Nanobody variants against an alphaproteobacterial surface antigen domain

The target is a surface antigen domain-containing protein from Alphaproteobacteria, possibly a single domain of it: MSDEPALGSSDEAIASRNLQQALEKSLSGESLRWQNPSNGTSGTVTPVSTWKTANGTYCRSYRERITLGSGESVRRNGVACRSPEAVWRAT

The starting binder is a nanobody, numbered sequentially rather than by an antibody scheme: EVQLVESGGGVVQPGGSLRLSCAASGFTFSSYHMSWVRQAPGKGPEWVSWINKGGSSTFYADSVKGRFTISRDNSKNTLYLQMNSLRPEDTALYYCARDLLRVDDDDEGYSSQGTLVTVSS

Predicted starting complex, target first:
């Protein structure tokens, strides 16, 4: 019996890679989709806003919409800022 | 140079209201989506709200939804944030940001100081 609606580790890994690609490449408002074929979980990430801090660091807000294999929905929002290595780190 | 000048912050009791303004210059304001972002002391930035360039579409962080209202007046090059039912956790430096659409959209020089909102009893 499932006791949690949270993403599994394989889902998180796929979602994390998808988020990095979306934050680096997608326009604000464009959704980038992913799917975990092993369990039927899928999702999208959509950058919402993009700004530069006074220090010249890029930050973007985003939203995730995830449908678990069970059909249950998960919504996540966040902000990430870009490191010099082009890695987006959640704040 | 892109300039964004925030005003309207201050000290207010819990449950109070404030209206923030952001005066924009140095770019074509009506061509850009805009956001409010806040940063509490010792914390990273938190996105608050977003509005499209025409003002017809808005988004809010869950933590402020129903309490804050973003708006803009493109004829005055001004962005607004109406903040109602303020809570101590809303205490932060608030600043507006021009949406760059993506990382590769480099722009001119940038100036923004923010406006401090303190909510305390």
């Amino acid at each position: 019996m499932s006791d949690e609606p949270a993403l599994g580790s394989s889902d998180e890994a796929i979602a994390s890679r998808n988020l990095q690609q979306a934050l680096e490449k997608s326009l604000s408002g464009e959704s980038l989709r992913w799917q975990n074929p092993s369990n039927g979980t899928s999702g999208t990430v959509t950058p919402v806003s993009t700004w530069k801090t006074a220090n010249g660091t890029y930050c973007r807000s985003y939203r995730e919409r995830i449908t678990l294999g069970s059909g249950e929905s998960v919504r996540r929002n966040g902000v990430a800022c870009r490191s010099p290595e082009a890695v987006w780190r959640a704040t | 140079e892109v300039q964004l000048v925030e005003s309207g912050g201050g000290v207010v009791q819990p449950g109070g209201s404030l209206r923030l303004s952001c005066a924009a210059s140095g770019f074509t304001f009506s061509s850009y989506h805009m956001s409010w972002v806040r940063q509490a002391p010792g914390k990273g930035p938190e996105w608050v709200s977003w509005i499209n360039k025409g003002g017809s579409s808005t988004f809010y962080a869950d933590s402020v939804k129903g309490r804050f209202t973003i708006s803009r007046d493109n004829s005055k090059n001004t962005l607004y944030l109406q903040m109602n039912s303020l809570r101590p956790e809303d205490t932060a430096l608030y600043y507006c940001a021009r949406d760059l659409l993506r990382v590769d959209d480099d722009d001119e020089g940038y100036s923004s100081q923010g406006t401090l909102v303190t909510v305390s009893s």

Every structure and binding outcome here comes from computation, not experiment.

Combining the binder replacements Ser35→Phe and Leu100→Ile yields a variant predicted to grip the target about as firmly as the starting design, which remains the running best. Position 35 trades a hydrogen bond to target Ser49 for packing against Ser49 and Trp51. Ile100 keeps the backbone hydrogen bond with target Thr50 but loses Trp51, and binder Asp99 loses its bond to target Ser28. Gains and losses may cancel.

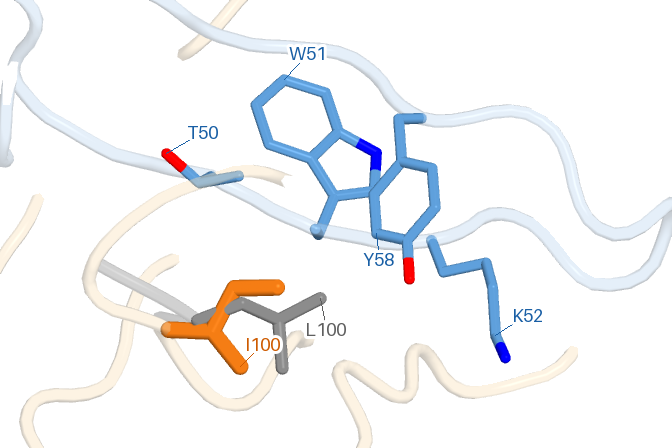
Leu100→Ile is shown near target Thr50, Trp51 and Tyr58, with the old side chain gray, the new one orange and target residues blue. Throughout, dashed lines are the polar contacts of just the one model drawn; the text follows the consensus of the predictions, so the two can differ.

Owing to Asp99→Thr and Asp107→Tyr, the modelled complex weakens. Binder Asp99 ordinarily hydrogen-bonds to target Ser28 and the Thr50 backbone, while Asp107 only grazes target Lys52. The variant cannot be placed reliably, so its contacts are unknown. Asp99 has more to lose, but this pair does not isolate its effect.

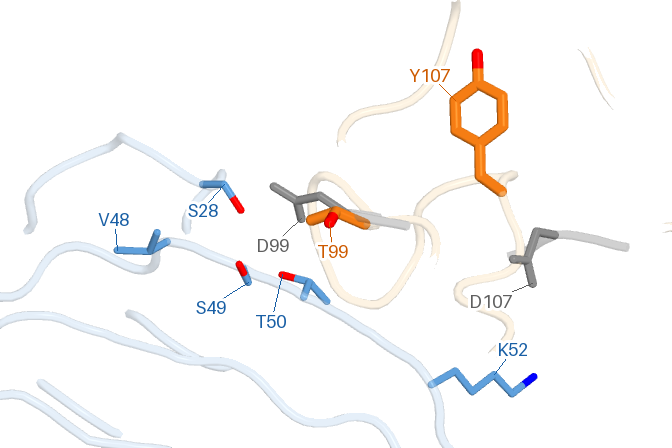
Asp99→Thr and Asp107→Tyr are shown with target Ser28, Thr50 and Lys52.

Tyr110→Asp is expected to leave the binder about as potent at binding as the running best. The tyrosine only brushes target Lys52, and the aspartate finds no lasting partner. An opposite charge near a lysine does not guarantee a salt bridge.

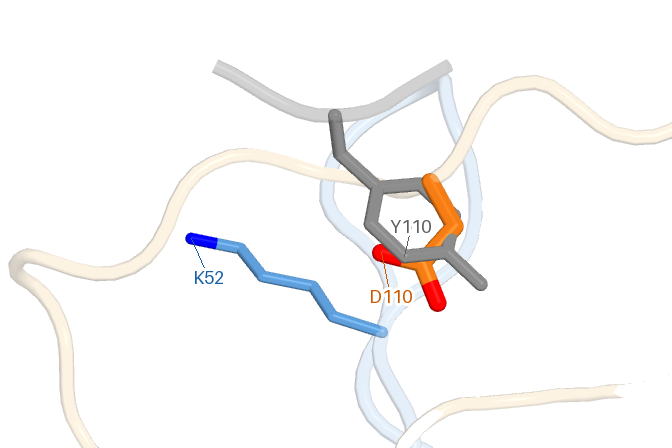
Tyr110→Asp is shown with target Lys52.

Once Arg102→Ser is introduced, the predicted interaction persists at about the same strength. Arginine rests against target Leu27, whereas the short serine only skims it and its neighbors. Binder Leu100 gains backbone hydrogen bonds to target Ser28 and Thr50 but loses Trp51, and binder Tyr110 settles against target Lys52. These adjustments may offset the lost packing.

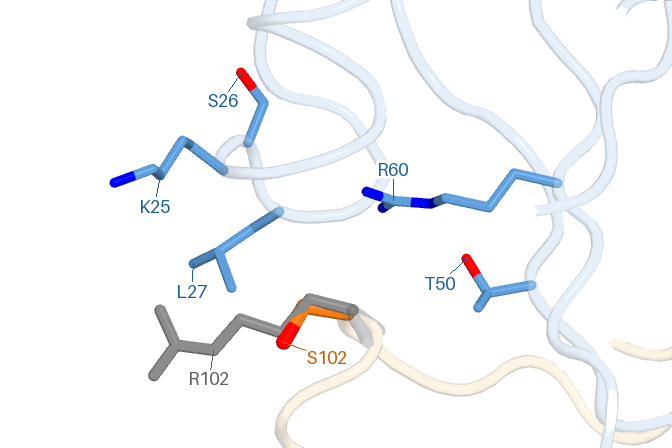
Arg102→Ser is shown with target Ser26, Leu27, Thr50 and Arg60.

Pairing Phe59→Trp with Leu100→Trp yields a binder computed to hold the target about as firmly as the running best. Either ring at 59 lies against target Arg63. Trp100 keeps the leucine's contacts, adds a backbone bond to target Thr50 and reaches Lys52, while binder Asp99 loses its bond to target Ser28. Broader contact brings no evident advantage.

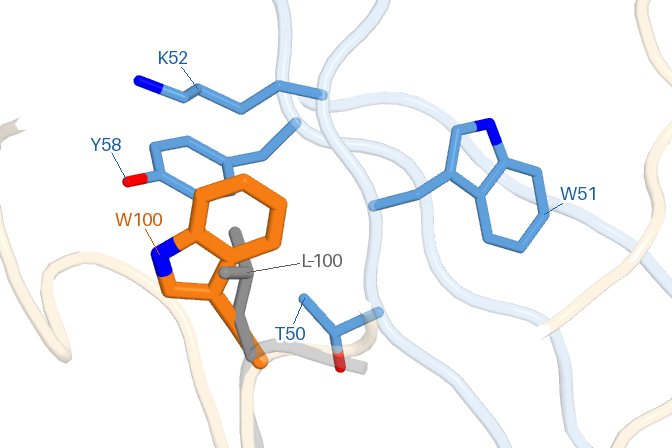
Leu100→Trp is shown with target Thr50, Trp51, Lys52 and Tyr58.

With Asp106→Ser, the modelled complex stays about as stable as before. The aspartate makes only glancing contact with target Tyr58, and the serine has no steady partner, suggesting that this side chain contributes little.

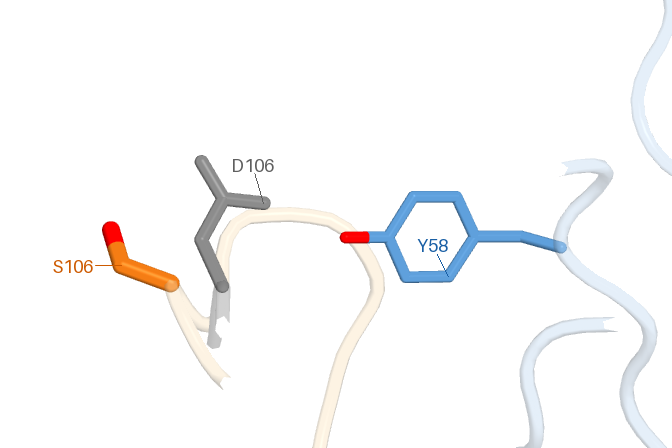
Asp106→Ser is shown with target Tyr58.

Asp107→Glu is predicted to leave binding potency level with the running best. The longer acid gives up a faint contact with target Lys52. Binder Trp50 also loses its packing against target Val48, and binder Asp99 its bond to target Ser28, so both interactions appear dispensable.

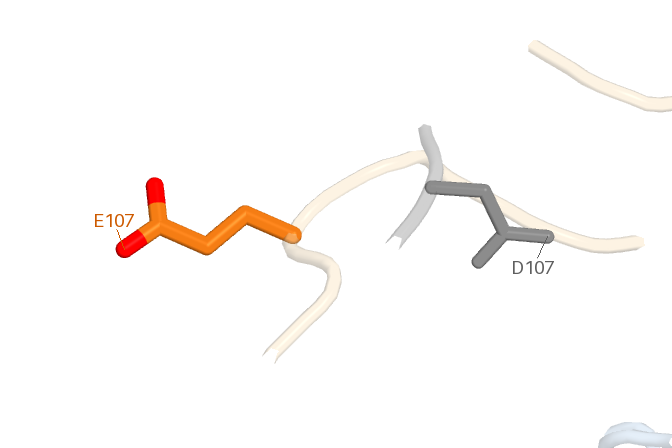
Asp107→Glu is shown with the old binder laid onto the new pose and no target residue close enough to draw.

Once Phe59→Trp is introduced alone, the computed interaction is essentially unaltered. Both residues lean on target Arg63. Aromatic faces commonly suit arginine's flat charged group, and the smaller ring may already supply all the useful surface.

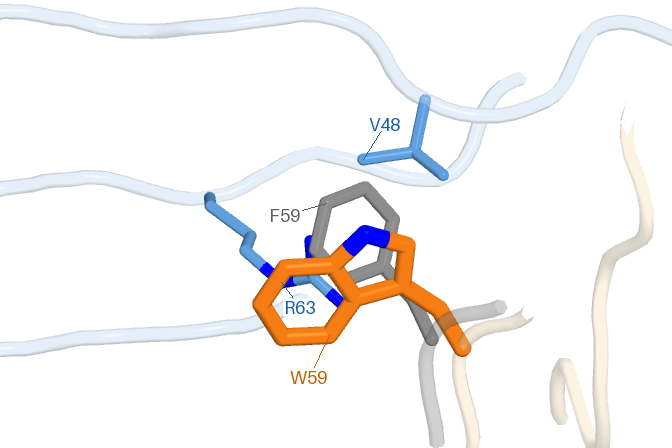
Phe59→Trp is shown with target Val48 and Arg63.

Leu101→Lys with Asp106→Asn yields a binder expected to grip about as firmly as the running best. Position 101 bonds to target Ser28 and Arg60 through its backbone both before and after, which probably explains its tolerance. Asn106 loses the slight touch on target Tyr58. Contacts from binder Ser35, Trp50 and Asp99 to target Ser49, Val48 and Ser28, respectively, also lapse without apparent net cost.

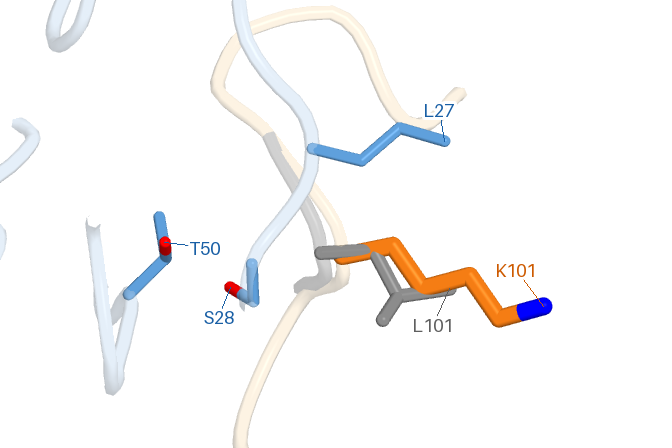
Leu101→Lys is shown with target Leu27, Ser28 and Thr50.

Owing to Arg102→Asp and Asp106→Gly, the complex is predicted to weaken. The original residues lie against target Leu27 and graze target Tyr58, respectively, and the variant has no dependable binding geometry. Serine is tolerated at each position, so simply losing either original side chain seems an insufficient explanation. Charge reversal at 102, glycine's flexibility at 106, or both could be responsible.

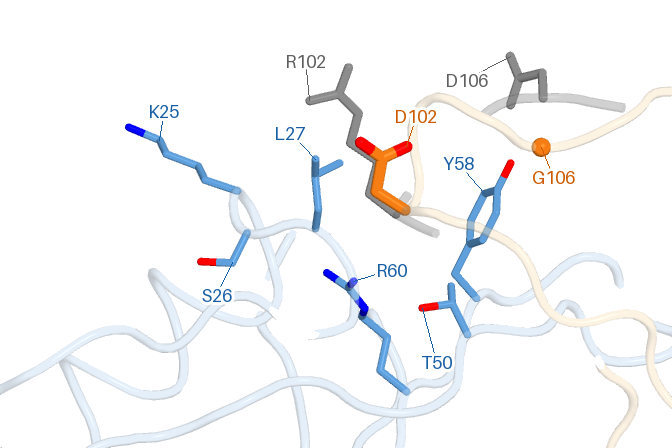
Arg102→Asp and Asp106→Gly are shown with target Leu27, Tyr58 and Arg60.

Val103→Ile leaves the binder, as modelled, about as potent as the running best. Both branched hydrophobic side chains nestle against target Tyr58, Arg82 and Trp88, so this patch seems to accommodate an extra carbon. Among other shifts, the backbone bond from 103 to target Tyr58 disappears, while binder Trp47 gains a hydrogen bond to target Ser49.

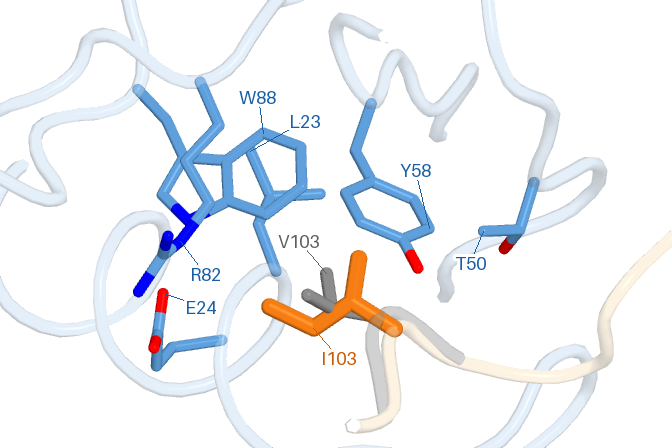
Val103→Ile is shown with target Tyr58, Arg82 and Trp88.

Once Asp99→Ser is introduced, the predicted interaction weakens, and no trustworthy arrangement of the complex emerges. This single replacement isolates Asp99. Since other variants lose its bond to target Ser28 without penalty, its bond to the target Thr50 backbone probably matters more. A short, neutral hydroxyl may lack the reach and charge to stand in for the carboxylate.

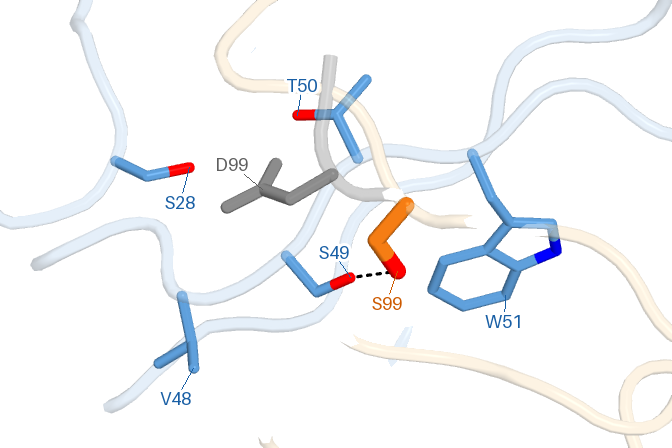
Asp99→Ser is shown with target Ser28, Ser49 and Thr50.

Gly54→Asp yields a binder predicted to grip about as firmly as the running best, still the starting design. Neither residue engages the target consistently, so the added charge probably faces solvent. The bond from binder Asp99 to target Ser28 again drops away.

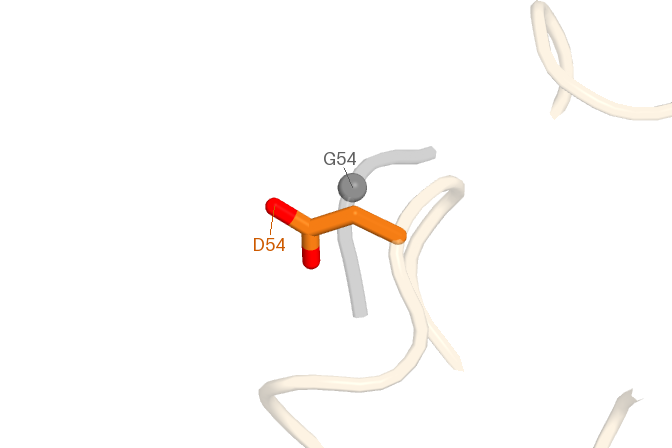
Gly54→Asp is shown with no target residue close enough to draw.

Owing to Arg98→Gln, the modelled complex strengthens greatly, and this variant becomes the running best. Both residues scarcely meet target Thr50 and Trp51, so direct contacts do not explain the gain. Elsewhere, target Ser49 gains packing from binder Trp47 and a hydrogen bond from binder Asp99, which releases target Ser28. Target Trp51 exchanges binder Leu100 for Tyr95, and binder Trp50 leaves target Val48. Removing a long, positive side chain may let the neighboring loop seat differently.

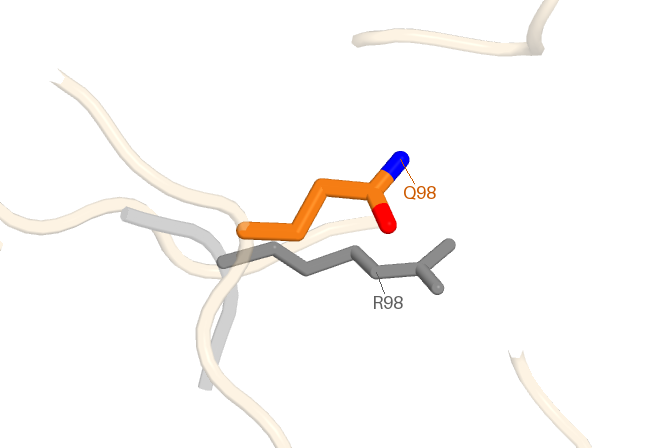
Arg98→Gln is shown with no target residue near enough to include.

Adding Leu100→Phe and Leu101→Gln is expected to render the binder more potent than the running best, and both are carried forward with Gln98. Phe100 keeps its hold on target Thr50 and adds a backbone bond there, but leaves Tyr58. Gln101 preserves the backbone bonds to target Ser28 and Arg60 while giving up packing against Leu27. Binder Trp47 reaches target Val48 and binder Ser111 bonds to the target Ala54 backbone, whereas binder Pro45 loses packing with target Cys81 and a bond to Thr91. Neither replacement can take sole credit.

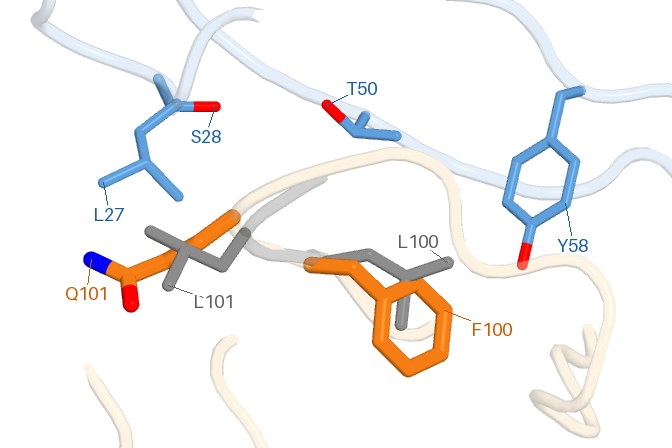
Leu100→Phe and Leu101→Gln are shown with target Leu27, Ser28, Thr50 and Tyr58.

Once Trp50→Leu is introduced, the predicted interaction strengthens, giving a new running best. The tryptophan by now has no consistent target contact, and leucine only brushes target Val48. Binder Trp47, however, gains a hydrogen bond to target Ser49. Trimming an idle, bulky ring may give this neighbor room to settle.

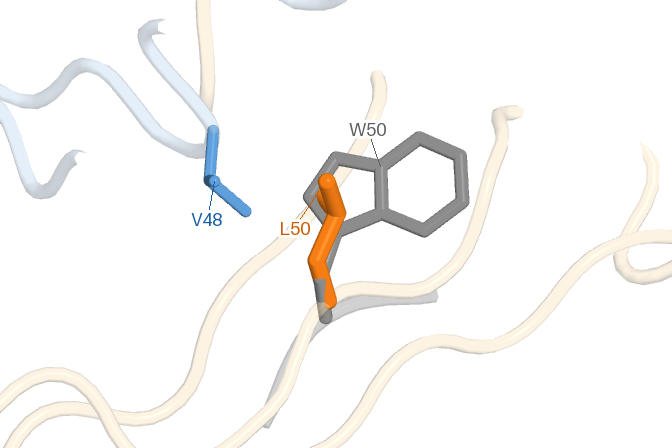
Trp50→Leu is shown with target Val48.

Asp107→Asn yields a binder computed to grip about as firmly as the running best, so Asp107 stays. Both residues bond to target Lys52 through their own backbone, which plausibly makes the side-chain charge unimportant.

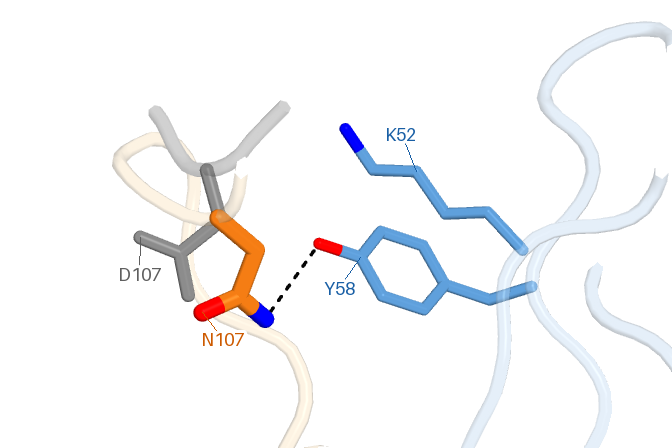
Asp107→Asn is shown with target Lys52 and Tyr58.

The best design overall carries Trp50→Leu, Arg98→Gln, Leu100→Phe and Leu101→Gln, and is predicted to bind far better than the start, with a confidently modelled interface: EVQLVESGGGVVQPGGSLRLSCAASGFTFSSYHMSWVRQAPGKGPEWVSLINKGGSSTFYADSVKGRFTISRDNSKNTLYLQMNSLRPEDTALYYCAQDFQRVDDDDEGYSSQGTLVTVSS

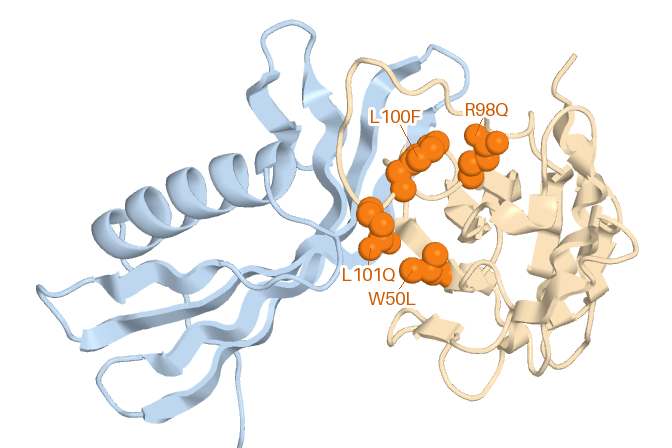
The whole final complex is shown with the target pale blue, the binder pale orange and side chains that differ from the start as orange spheres.

The predictions favor a binder centered on the target strand from Val48 to Lys52. Binder Ser35, Trp47 and Asp99 hydrogen-bond to target Ser49, while binder Val37, Trp47, Tyr95 and Ala97 surround target Trp51. The binder backbone at 100 and 101 fastens to target Ser28, Thr50 and Arg60, with phenylalanine and glutamine favored as a pair. Valine or isoleucine at 103 suits the target patch of Tyr58, Arg82 and Trp88, where binder Asp105 adds a salt bridge to Arg82.

They also favor keeping aspartate at binder position 99, with glutamine rather than arginine at 98 and leucine rather than tryptophan at 50, two choices that seem to act through their neighbors. The single replacements tried at 54, 59, 106, 107 and 110 make little difference. The changes to avoid, by these predictions, are serine at 99, threonine at 99 combined with tyrosine at 107, and aspartate at 102 combined with glycine at 106.